The target is an anti-sigma-factor antagonist from Streptomyces.

Target sequence: MISAVPSPDDAEPPAAVPVVAEFERSGCWVVQAQGALDSDTVDPLYLAMWQAAACHDVVVLDAGAVTFGDSSFLGLLIQVHQQTRLRIAAPGTALRRLFSMAGVDAVLECHPTLEEALAAPR

Starting antibody Fv, numbered sequentially along each chain: VH: QVQLVQSGAEVKKPGASVKVSCKASGYTFTDYTIHWVRQAPGQGLEWMGQINIKRDLISYHQNFKDRVTMTRDTSISTAYMELSRLRSDDTAVYYCARAGNNPKTGFFADIWGQGTTVTVSS VL: DIVMSQSPSSLSASVGDRVTITCKSSQSLLFSHNKKYALAWYQQKPGKSPKLLIYWASTRESGVPDRFSGSGSGTDFTLTISSLQPEDFATYYCQQNLLFFTFGQGTKLEIK

This is the structural model for those sequences.
Amino acid sequence: MISAVPSPDDAEPPAAVPVVAEFERSGCWVVQAQGALDSDTVDPLYLAMWQAAACHDVVVLDAGAVTFGDSSFLGLLIQVHQQTRLRIAAPGTALRRLFSMAGVDAVLECHPTLEEALAAPR
Amino acid sequence: QVQLVQSGAEVKKPGASVKVSCKASGYTFTDYTIHWVRQAPGQGLEWMGQINIKRDLISYHQNFKDRVTMTRDTSISTAYMELSRLRSDDTAVYYCARAGNNPKTGFFADIWGQGTTVTVSS
Amino acid sequence: DIVMSQSPSSLSASVGDRVTITCKSSQSLLFSHNKKYALAWYQQKPGKSPKLLIYWASTRESGVPDRFSGSGSGTDFTLTISSLQPEDFATYYCQQNLLFFTFGQGTKLEIK
């Protein structure tokens, strides 16, 4: 990834915090993520998801605002999948392609929307 | 001593089922994941699936998903793998293996059972 | 599945030789949290279960002789035996453990 160094006068939004929110809804623990998730940015999400997995039987990752993921993000998802019932809500095209290329699209429980992930049985 | 001791060899006819046991000792059984790996004669190692013992959370490889059942009984520190609708190409040695399930323990298989030979013949 | 490809499939060598076995994965095995690679090496002798040699790509398991070393990063990994001993003739498997388990097809190391 290459980025330009902005001048002091150019308003560039702060780098998106990977974890937007966490909350309980419909018996699930929801972790809401955003932005590009790679080896440089994924650690806060990893810590949140790991703690969620230790504490909750069902964890929903709301991926609706996630714009990119690499093997670091995928590794996180598979690790959490092994610790708790993990659901992925609203993965965009980039994430769906990542899952398909890695051969885990049949393994990860994906739902098109947060509402559907929350309503899934069990 | 940390060890996994498996049930004895089985001879089965096509169409039958086999249930292999894997008894753990020398460690806290619920702190680890048990993996099942098989090896056909003269062939390599083939991962079949895993069970997180604490959470009773199971992941099957796609090739076995419709024929394999993995269970555990924490009161006797024993994991089980049952493979149904056996075919002659299911003839193999079946291993259980312990692996960590978090970054501190890692995810690699550090302790293996001795293997259970299953022969499927008419 | 992450595909694991080992090379060579078999190898003949003499006691004292330096042996190198390579392993390639279809995608990076980086575990970003600790910056290590989720790659293990196992040794299997005929009639025995696999024995863990190397984990996190380069860390030796307790009791494994110094002549065994692992290296590599990303998608390319190497197991090296610096001075082959009679007890090292076995089949060696690499294994990724980032996304469940996938094993390489194995490298059979035989006495020359």

All structures and binding changes here come from computational prediction, not from measurement.

What happens when heavy arginine 55 is changed to glutamine and heavy asparagine 101 to threonine?

Result: Predicted affinity decreases, and the starting design stays. Originally, heavy Arg55 hydrogen bonds to the backbone of target Ala53 and Gln83, and the backbone of heavy Asn101 bonds to target Gln83. The mutant cannot be placed reliably on the target, and the effects of its mutations cannot be separated.

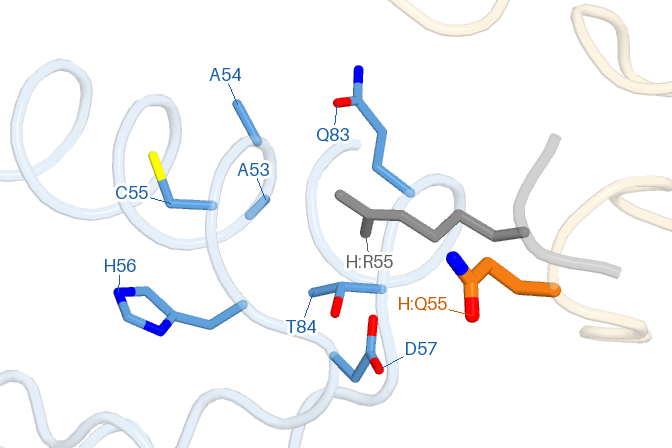
Heavy arginine 55 (gray) to glutamine (orange), with target residues including Ala53, Asp57 and Gln83 in blue. Here and below, any dashes link polar atoms that lie close in one sampled model; the text goes by what most predictions agree on, which may be fewer bonds.

How does light leucine 98 to tyrosine fare?

Result: It is strongly favored by the calculation and becomes the best design so far. In CDR-L3, light Leu98 rests against target Gly75, whereas the tyrosine bonds through its backbone to target Gln79. Heavy Asn52 moves its hydrogen bond from the target's Gln82 backbone to Gln83, and heavy Ser59 and Phe107 let go of target His81 and Gln79, respectively. Because the tyrosine's bond does not use its hydroxyl, the larger side chain may help by reseating the loop.

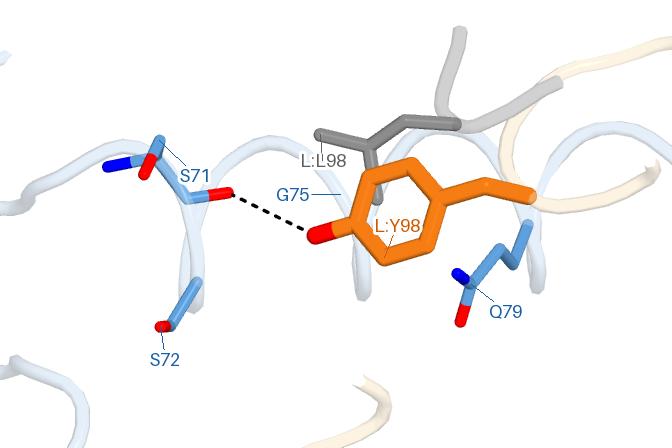
Light leucine 98 to tyrosine, beside target Gly75 and Gln79.

With light Tyr98 in place, what about heavy proline 103 to serine plus light serine 32 to proline?

Result: The mutant comes out far behind in the prediction and is dropped. Heavy Pro103 had lain against target Tyr46 and Trp50, while light Ser32 only grazed target Val42 and Asp43. No dependable model of the new complex emerges. Either losing a nonpolar contact or stiffening CDR-L1 could be responsible.

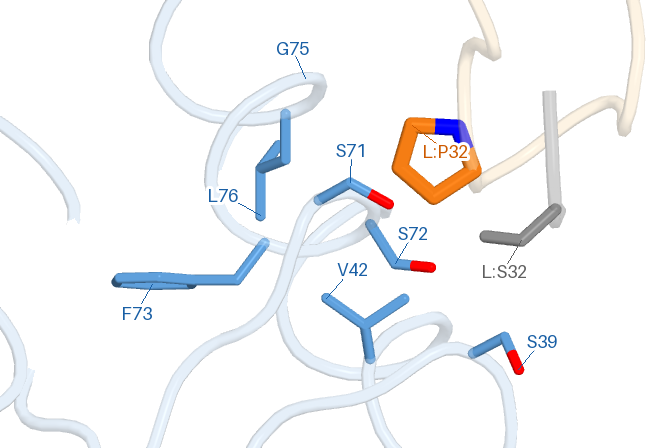
Light serine 32 to proline, near target Ser39, Val42 and Ser72.

What is the effect of heavy asparagine 101 to phenylalanine with heavy phenylalanine 107 to tyrosine?

Result: Predicted affinity decreases sharply, so neither is kept. In the best design so far, heavy Asn101 touches target Gln83 and heavy Phe107 touches target Trp50. Both replacements add bulk to CDR-H3 and might crowd it, but the mutant's position is too uncertain to tell.

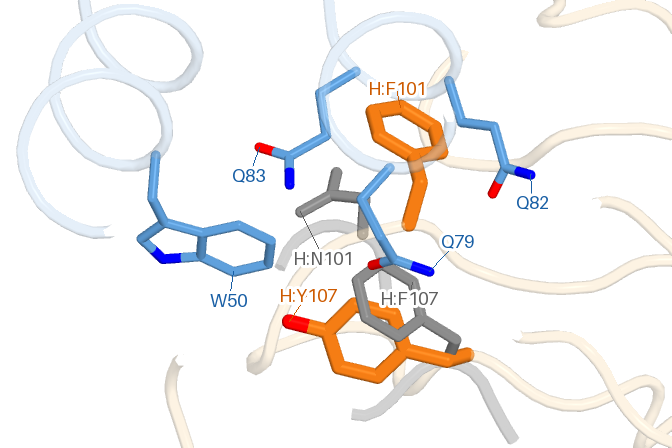
Heavy asparagine 101 to phenylalanine and phenylalanine 107 to tyrosine, with target Trp50, Gln79 and Gln83.

What does light phenylalanine 31 to aspartate do?

Result: Predicted affinity increases, and the mutation is carried forward. The phenylalanine leans on target Gln79, while the aspartate only brushes target Tyr46 and Gln79. Elsewhere, light His33 gains a hydrogen bond to target Asp43, light Ser32 meets target Ser39, and heavy Phe107 regains target Gln79, though heavy Arg55 loses a bond to the target's His56 backbone. A smaller, polar residue may let its neighbors settle closer.

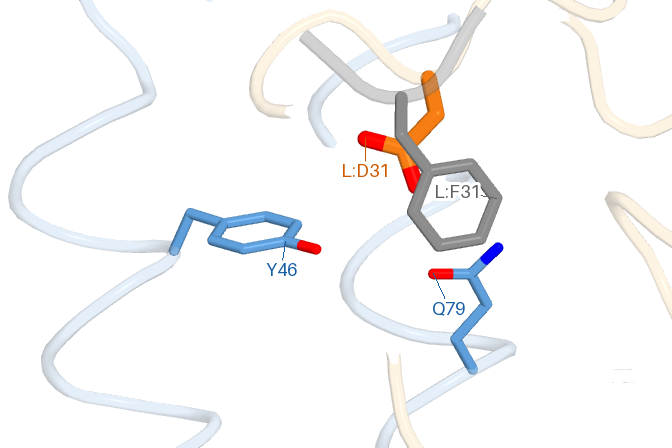
Light phenylalanine 31 to aspartate, beside target Tyr46 and Gln79.

How do heavy arginine 55 to methionine and heavy proline 103 to leucine fare together?

Result: The calculation strongly disfavors the pair, which is set aside. Methionine cannot reproduce heavy Arg55's salt bridge to target Asp57 or its bonds to the target backbone, and leucine alters the shape facing target Tyr46 and Trp50. Either could matter, as the mutant has no trustworthy modelled position.

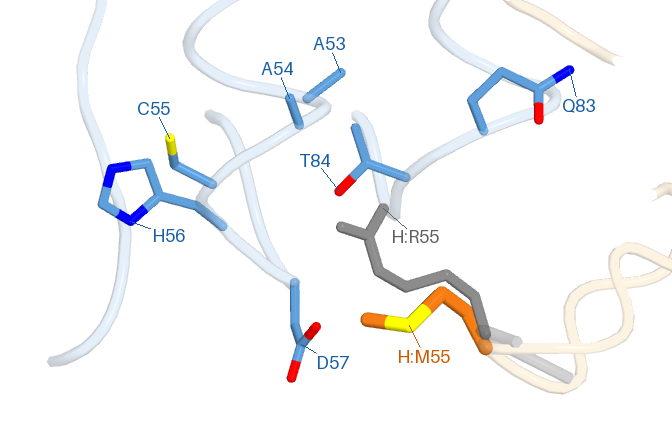
Heavy arginine 55 to methionine, overlaid on the earlier design's pose, near target Ala53, Asp57 and Gln83.

What follows from light histidine 33 to methionine?

Result: This mutant falls behind in the prediction, and histidine stays. Methionine preserves contact with target Tyr46 and Leu47 but lacks the hydrogen bond to target Asp43, which instead forms a salt bridge with light Lys35. Light Asn34 loses its bond to target Tyr46, and heavy Asn101 leaves target Gln83. Nonpolar contact alone seems not to replace histidine.

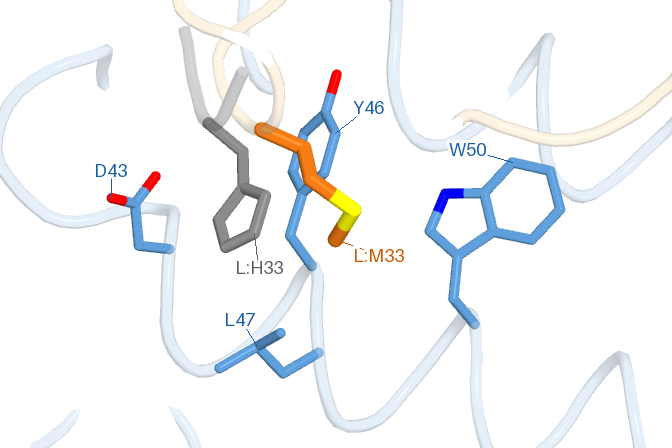
Light histidine 33 to methionine, with target Asp43, Tyr46 and Leu47.

What if heavy phenylalanine 107 is changed to proline?

Result: Predicted affinity decreases greatly, and the mutation is discarded. The phenylalanine lies against target Trp50 and Gln79, whereas proline makes no lasting contact. Heavy Asn101, light His33 and light Asn34 also lose contacts, suggesting that the aromatic ring supports the surrounding interface or that proline distorts the loop.

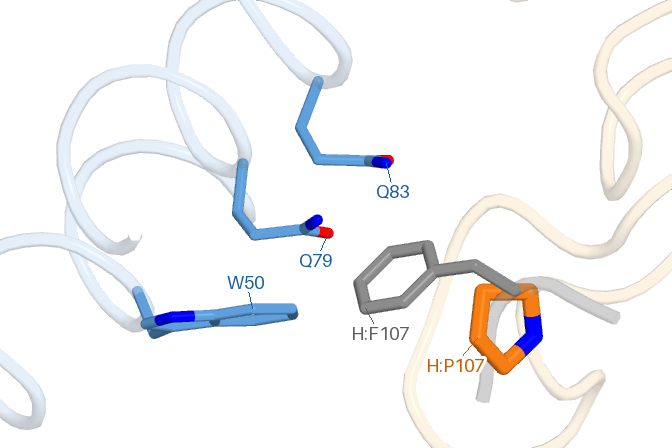
Heavy phenylalanine 107 to proline, near target Trp50, Gln79 and Gln83.

What comes of heavy leucine 57 to alanine with heavy proline 103 to serine?

Result: The pair is heavily disfavored by the calculation and is not kept. Heavy Leu57 had covered target Gln83 and Thr84, and heavy Pro103 target Tyr46 and Trp50. Both mutations remove nonpolar surface, a plausible cost, but the new contacts cannot be modelled with confidence.

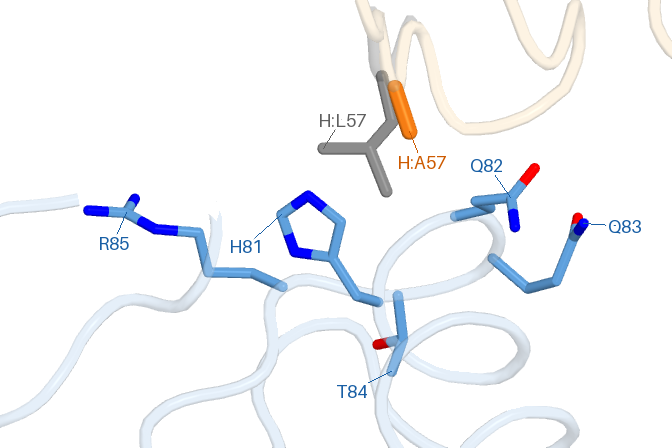
Heavy leucine 57 to alanine, overlaid on the earlier design's pose, near target Gln83 and Thr84.

How does heavy proline 103 to phenylalanine compare?

Result: It comes out behind the best design so far in the prediction. Proline touches both target Tyr46 and Trp50, but phenylalanine reaches only Trp50. The compact proline, which is retained, probably fits this aromatic patch more closely than a larger ring does.

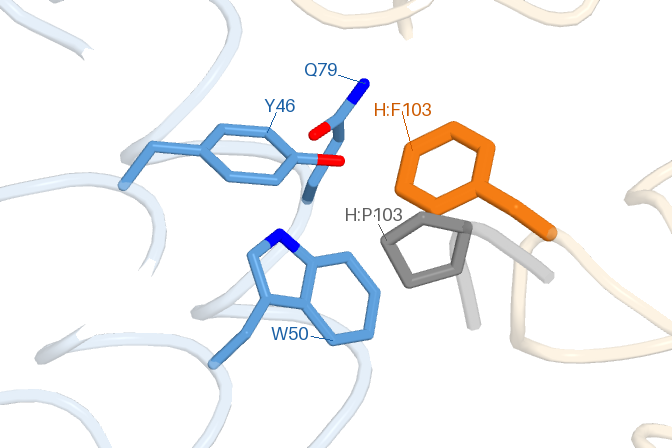
Heavy proline 103 to phenylalanine, beside target Tyr46 and Trp50.

What about light histidine 33 to glutamine?

Result: A large decrease in predicted affinity leaves histidine in place. Glutamine still touches target Tyr46 but loses target Leu47 and the bond to target Asp43. Heavy Phe107 also parts from target Trp50, and light Asn34 no longer bonds to target Tyr46. Polarity alone appears insufficient, so histidine's ring shape may matter too.

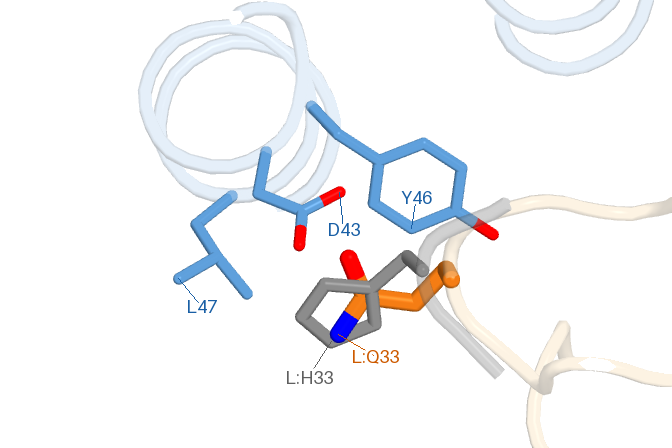
Light histidine 33 to glutamine, with target Asp43, Tyr46 and Leu47.

What happens with light serine 32 to leucine plus light leucine 99 to valine?

Result: The mutant comes out ahead in the prediction and becomes the best design so far. Light residue 32 still touches target Ser39, while light Val99 keeps target Ile78 and adds Gly75. Heavy Thr33, Gln50 and Asn52 gain hydrogen bonds around target Gln82 and Gln83. In exchange, light His33 and Asn34 lose their bonds to target Asp43 and Tyr46, and heavy Phe107 leaves target Gln79. This comparison alone cannot credit either mutation.

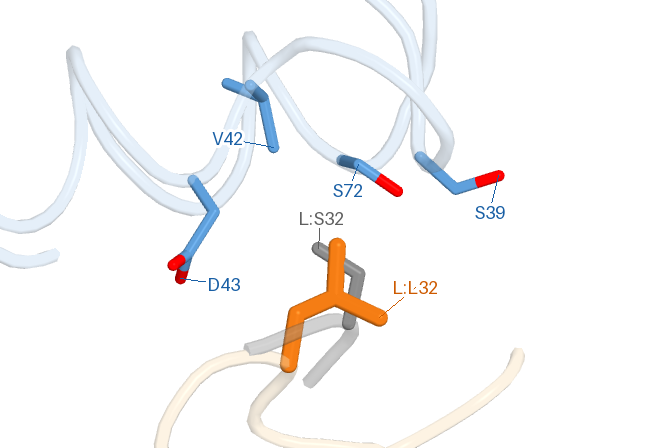
Light serine 32 to leucine, near target Ser39, Val42 and Asp43.

What does heavy asparagine 52 to threonine do?

Result: Predicted affinity drops steeply, so asparagine remains. It bonds to both the backbone and side chain of target Gln83, whereas threonine bonds to the backbone of target Gln82. The bonds just gained by heavy Thr33 and Gln50 vanish, as does heavy Asn101's contact with target Gln83. The shorter, branched side chain seems to upset a shared polar network.

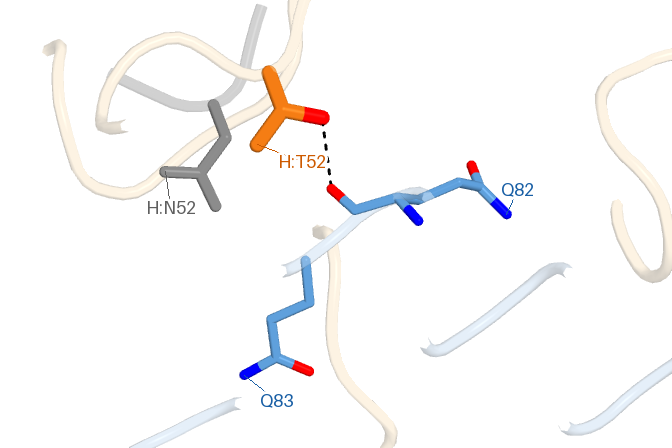
Heavy asparagine 52 to threonine, beside target Gln82 and Gln83.

What if light leucine 32 is changed back to serine?

Result: The calculation favors this mutant, making it the best design so far. Either residue touches target Ser39, but with serine, light His33 and Asn34 recover their bonds to target Asp43 and Tyr46, perhaps because the loop has more room. Light Val99 is now the only difference from the design that introduced light Asp31, so the predicted gain over that design belongs to valine.

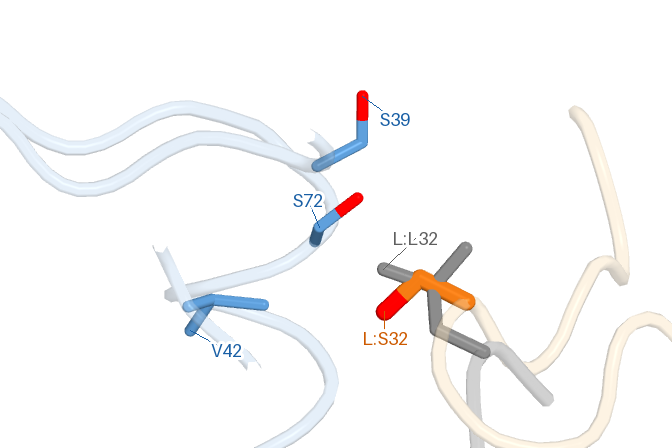
Light leucine 32 to serine, near target Ser39, Val42 and Ser72.

How does heavy arginine 55 to leucine fare alongside light serine 32 to leucine?

Result: The mutant lands far behind in the prediction and is dropped. Heavy Leu55 touches target Asp57 and Thr84 and bonds through its backbone to target Arg85, but the arginine's salt bridge and hydrogen bonds are gone. The network around target Gln82 and Gln83 rearranges. Light Leu32 leaves target Ser39 and merely skims target Val42, Asp43 and Tyr46. That leucine is already disfavored by itself, so both mutations may contribute.

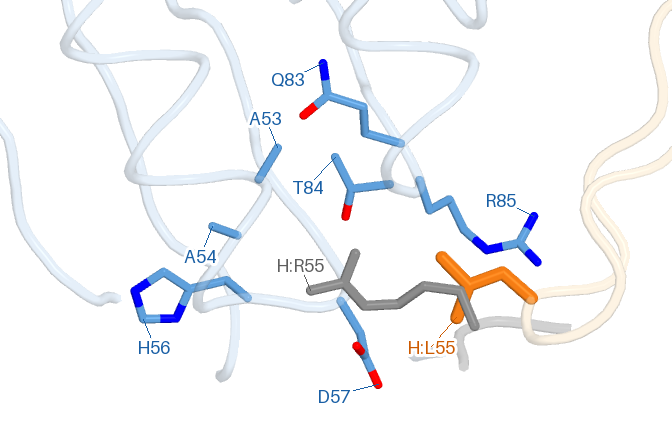
Heavy arginine 55 to leucine, with target Asp57, Thr84 and Arg85.

What is the effect of heavy glutamine 50 to isoleucine?

Result: It is strongly disfavored by the calculation, and glutamine stays. Heavy Gln50 lies against target Gln82 and bonds to its backbone and side chain. An isoleucine side chain cannot form such bonds, a likely cause, although the mutant's placement is unresolved.

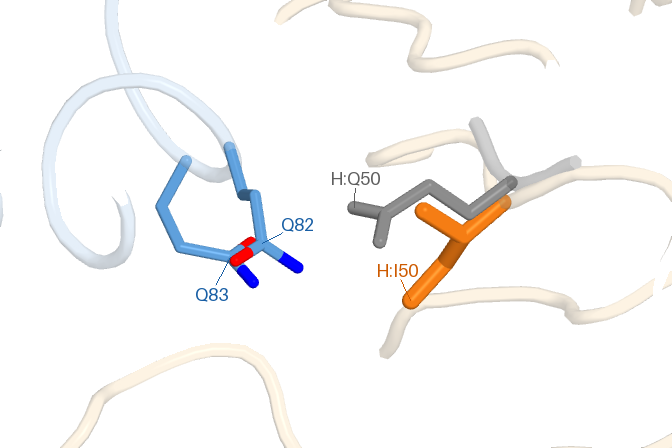
Heavy glutamine 50 to isoleucine, overlaid on the earlier design's pose, beside target Gln82 and Gln83.

The best design overall carries light phenylalanine 31 to aspartate, light leucine 98 to tyrosine and light leucine 99 to valine. It comes out far ahead of the start in the prediction, with a confidently modelled interface.

Final sequence: VH: QVQLVQSGAEVKKPGASVKVSCKASGYTFTDYTIHWVRQAPGQGLEWMGQINIKRDLISYHQNFKDRVTMTRDTSISTAYMELSRLRSDDTAVYYCARAGNNPKTGFFADIWGQGTTVTVSS VL: DIVMSQSPSSLSASVGDRVTITCKSSQSLLDSHNKKYALAWYQQKPGKSPKLLIYWASTRESGVPDRFSGSGSGTDFTLTISSLQPEDFATYYCQQNYVFFTFGQGTKLEIK

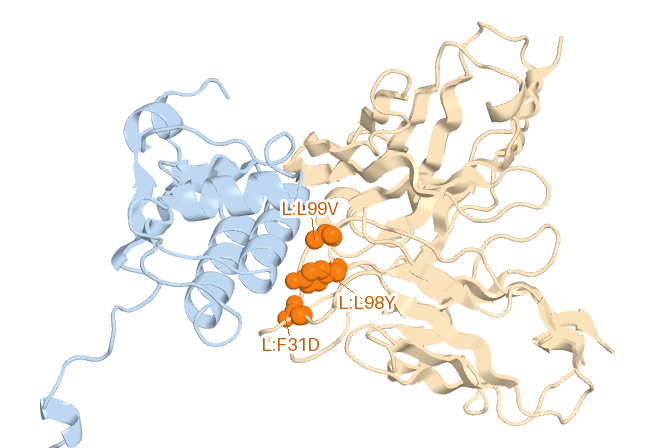
The final complex, with the target pale blue, the binder pale orange and the side chains that differ from the start as orange spheres.

Against this target, the predictions favor polar heavy-chain partners for target Gln82 and Gln83, especially heavy Gln50 and Asn52. Heavy Arg55 offers a long, positive side chain to target Asp57 and the nearby backbone, and heavy Leu57 covers target Gln83 and Thr84, though neither is mutated alone. Target Tyr46 and Trp50 appear to suit compact heavy Pro103, with aromatic heavy Phe107 also meeting the tryptophan.

On the light chain, the predictions favor His33, which combines a bond to target Asp43 with contact along target Tyr46 and Leu47. Beside it, they prefer small, polar light Ser32 and Asp31, the latter bonding to target Tyr46 in the final model. Along the target helix bearing Gly75, Ile78 and Gln79, they favor aromatic light Tyr98 and small, nonpolar light Val99. They weigh against bulky nonpolar residues at light 31 and 32, replacing light His33 or heavy Pro103, proline at heavy 107, and disturbing the hydrogen bonds around target Gln82 and Gln83.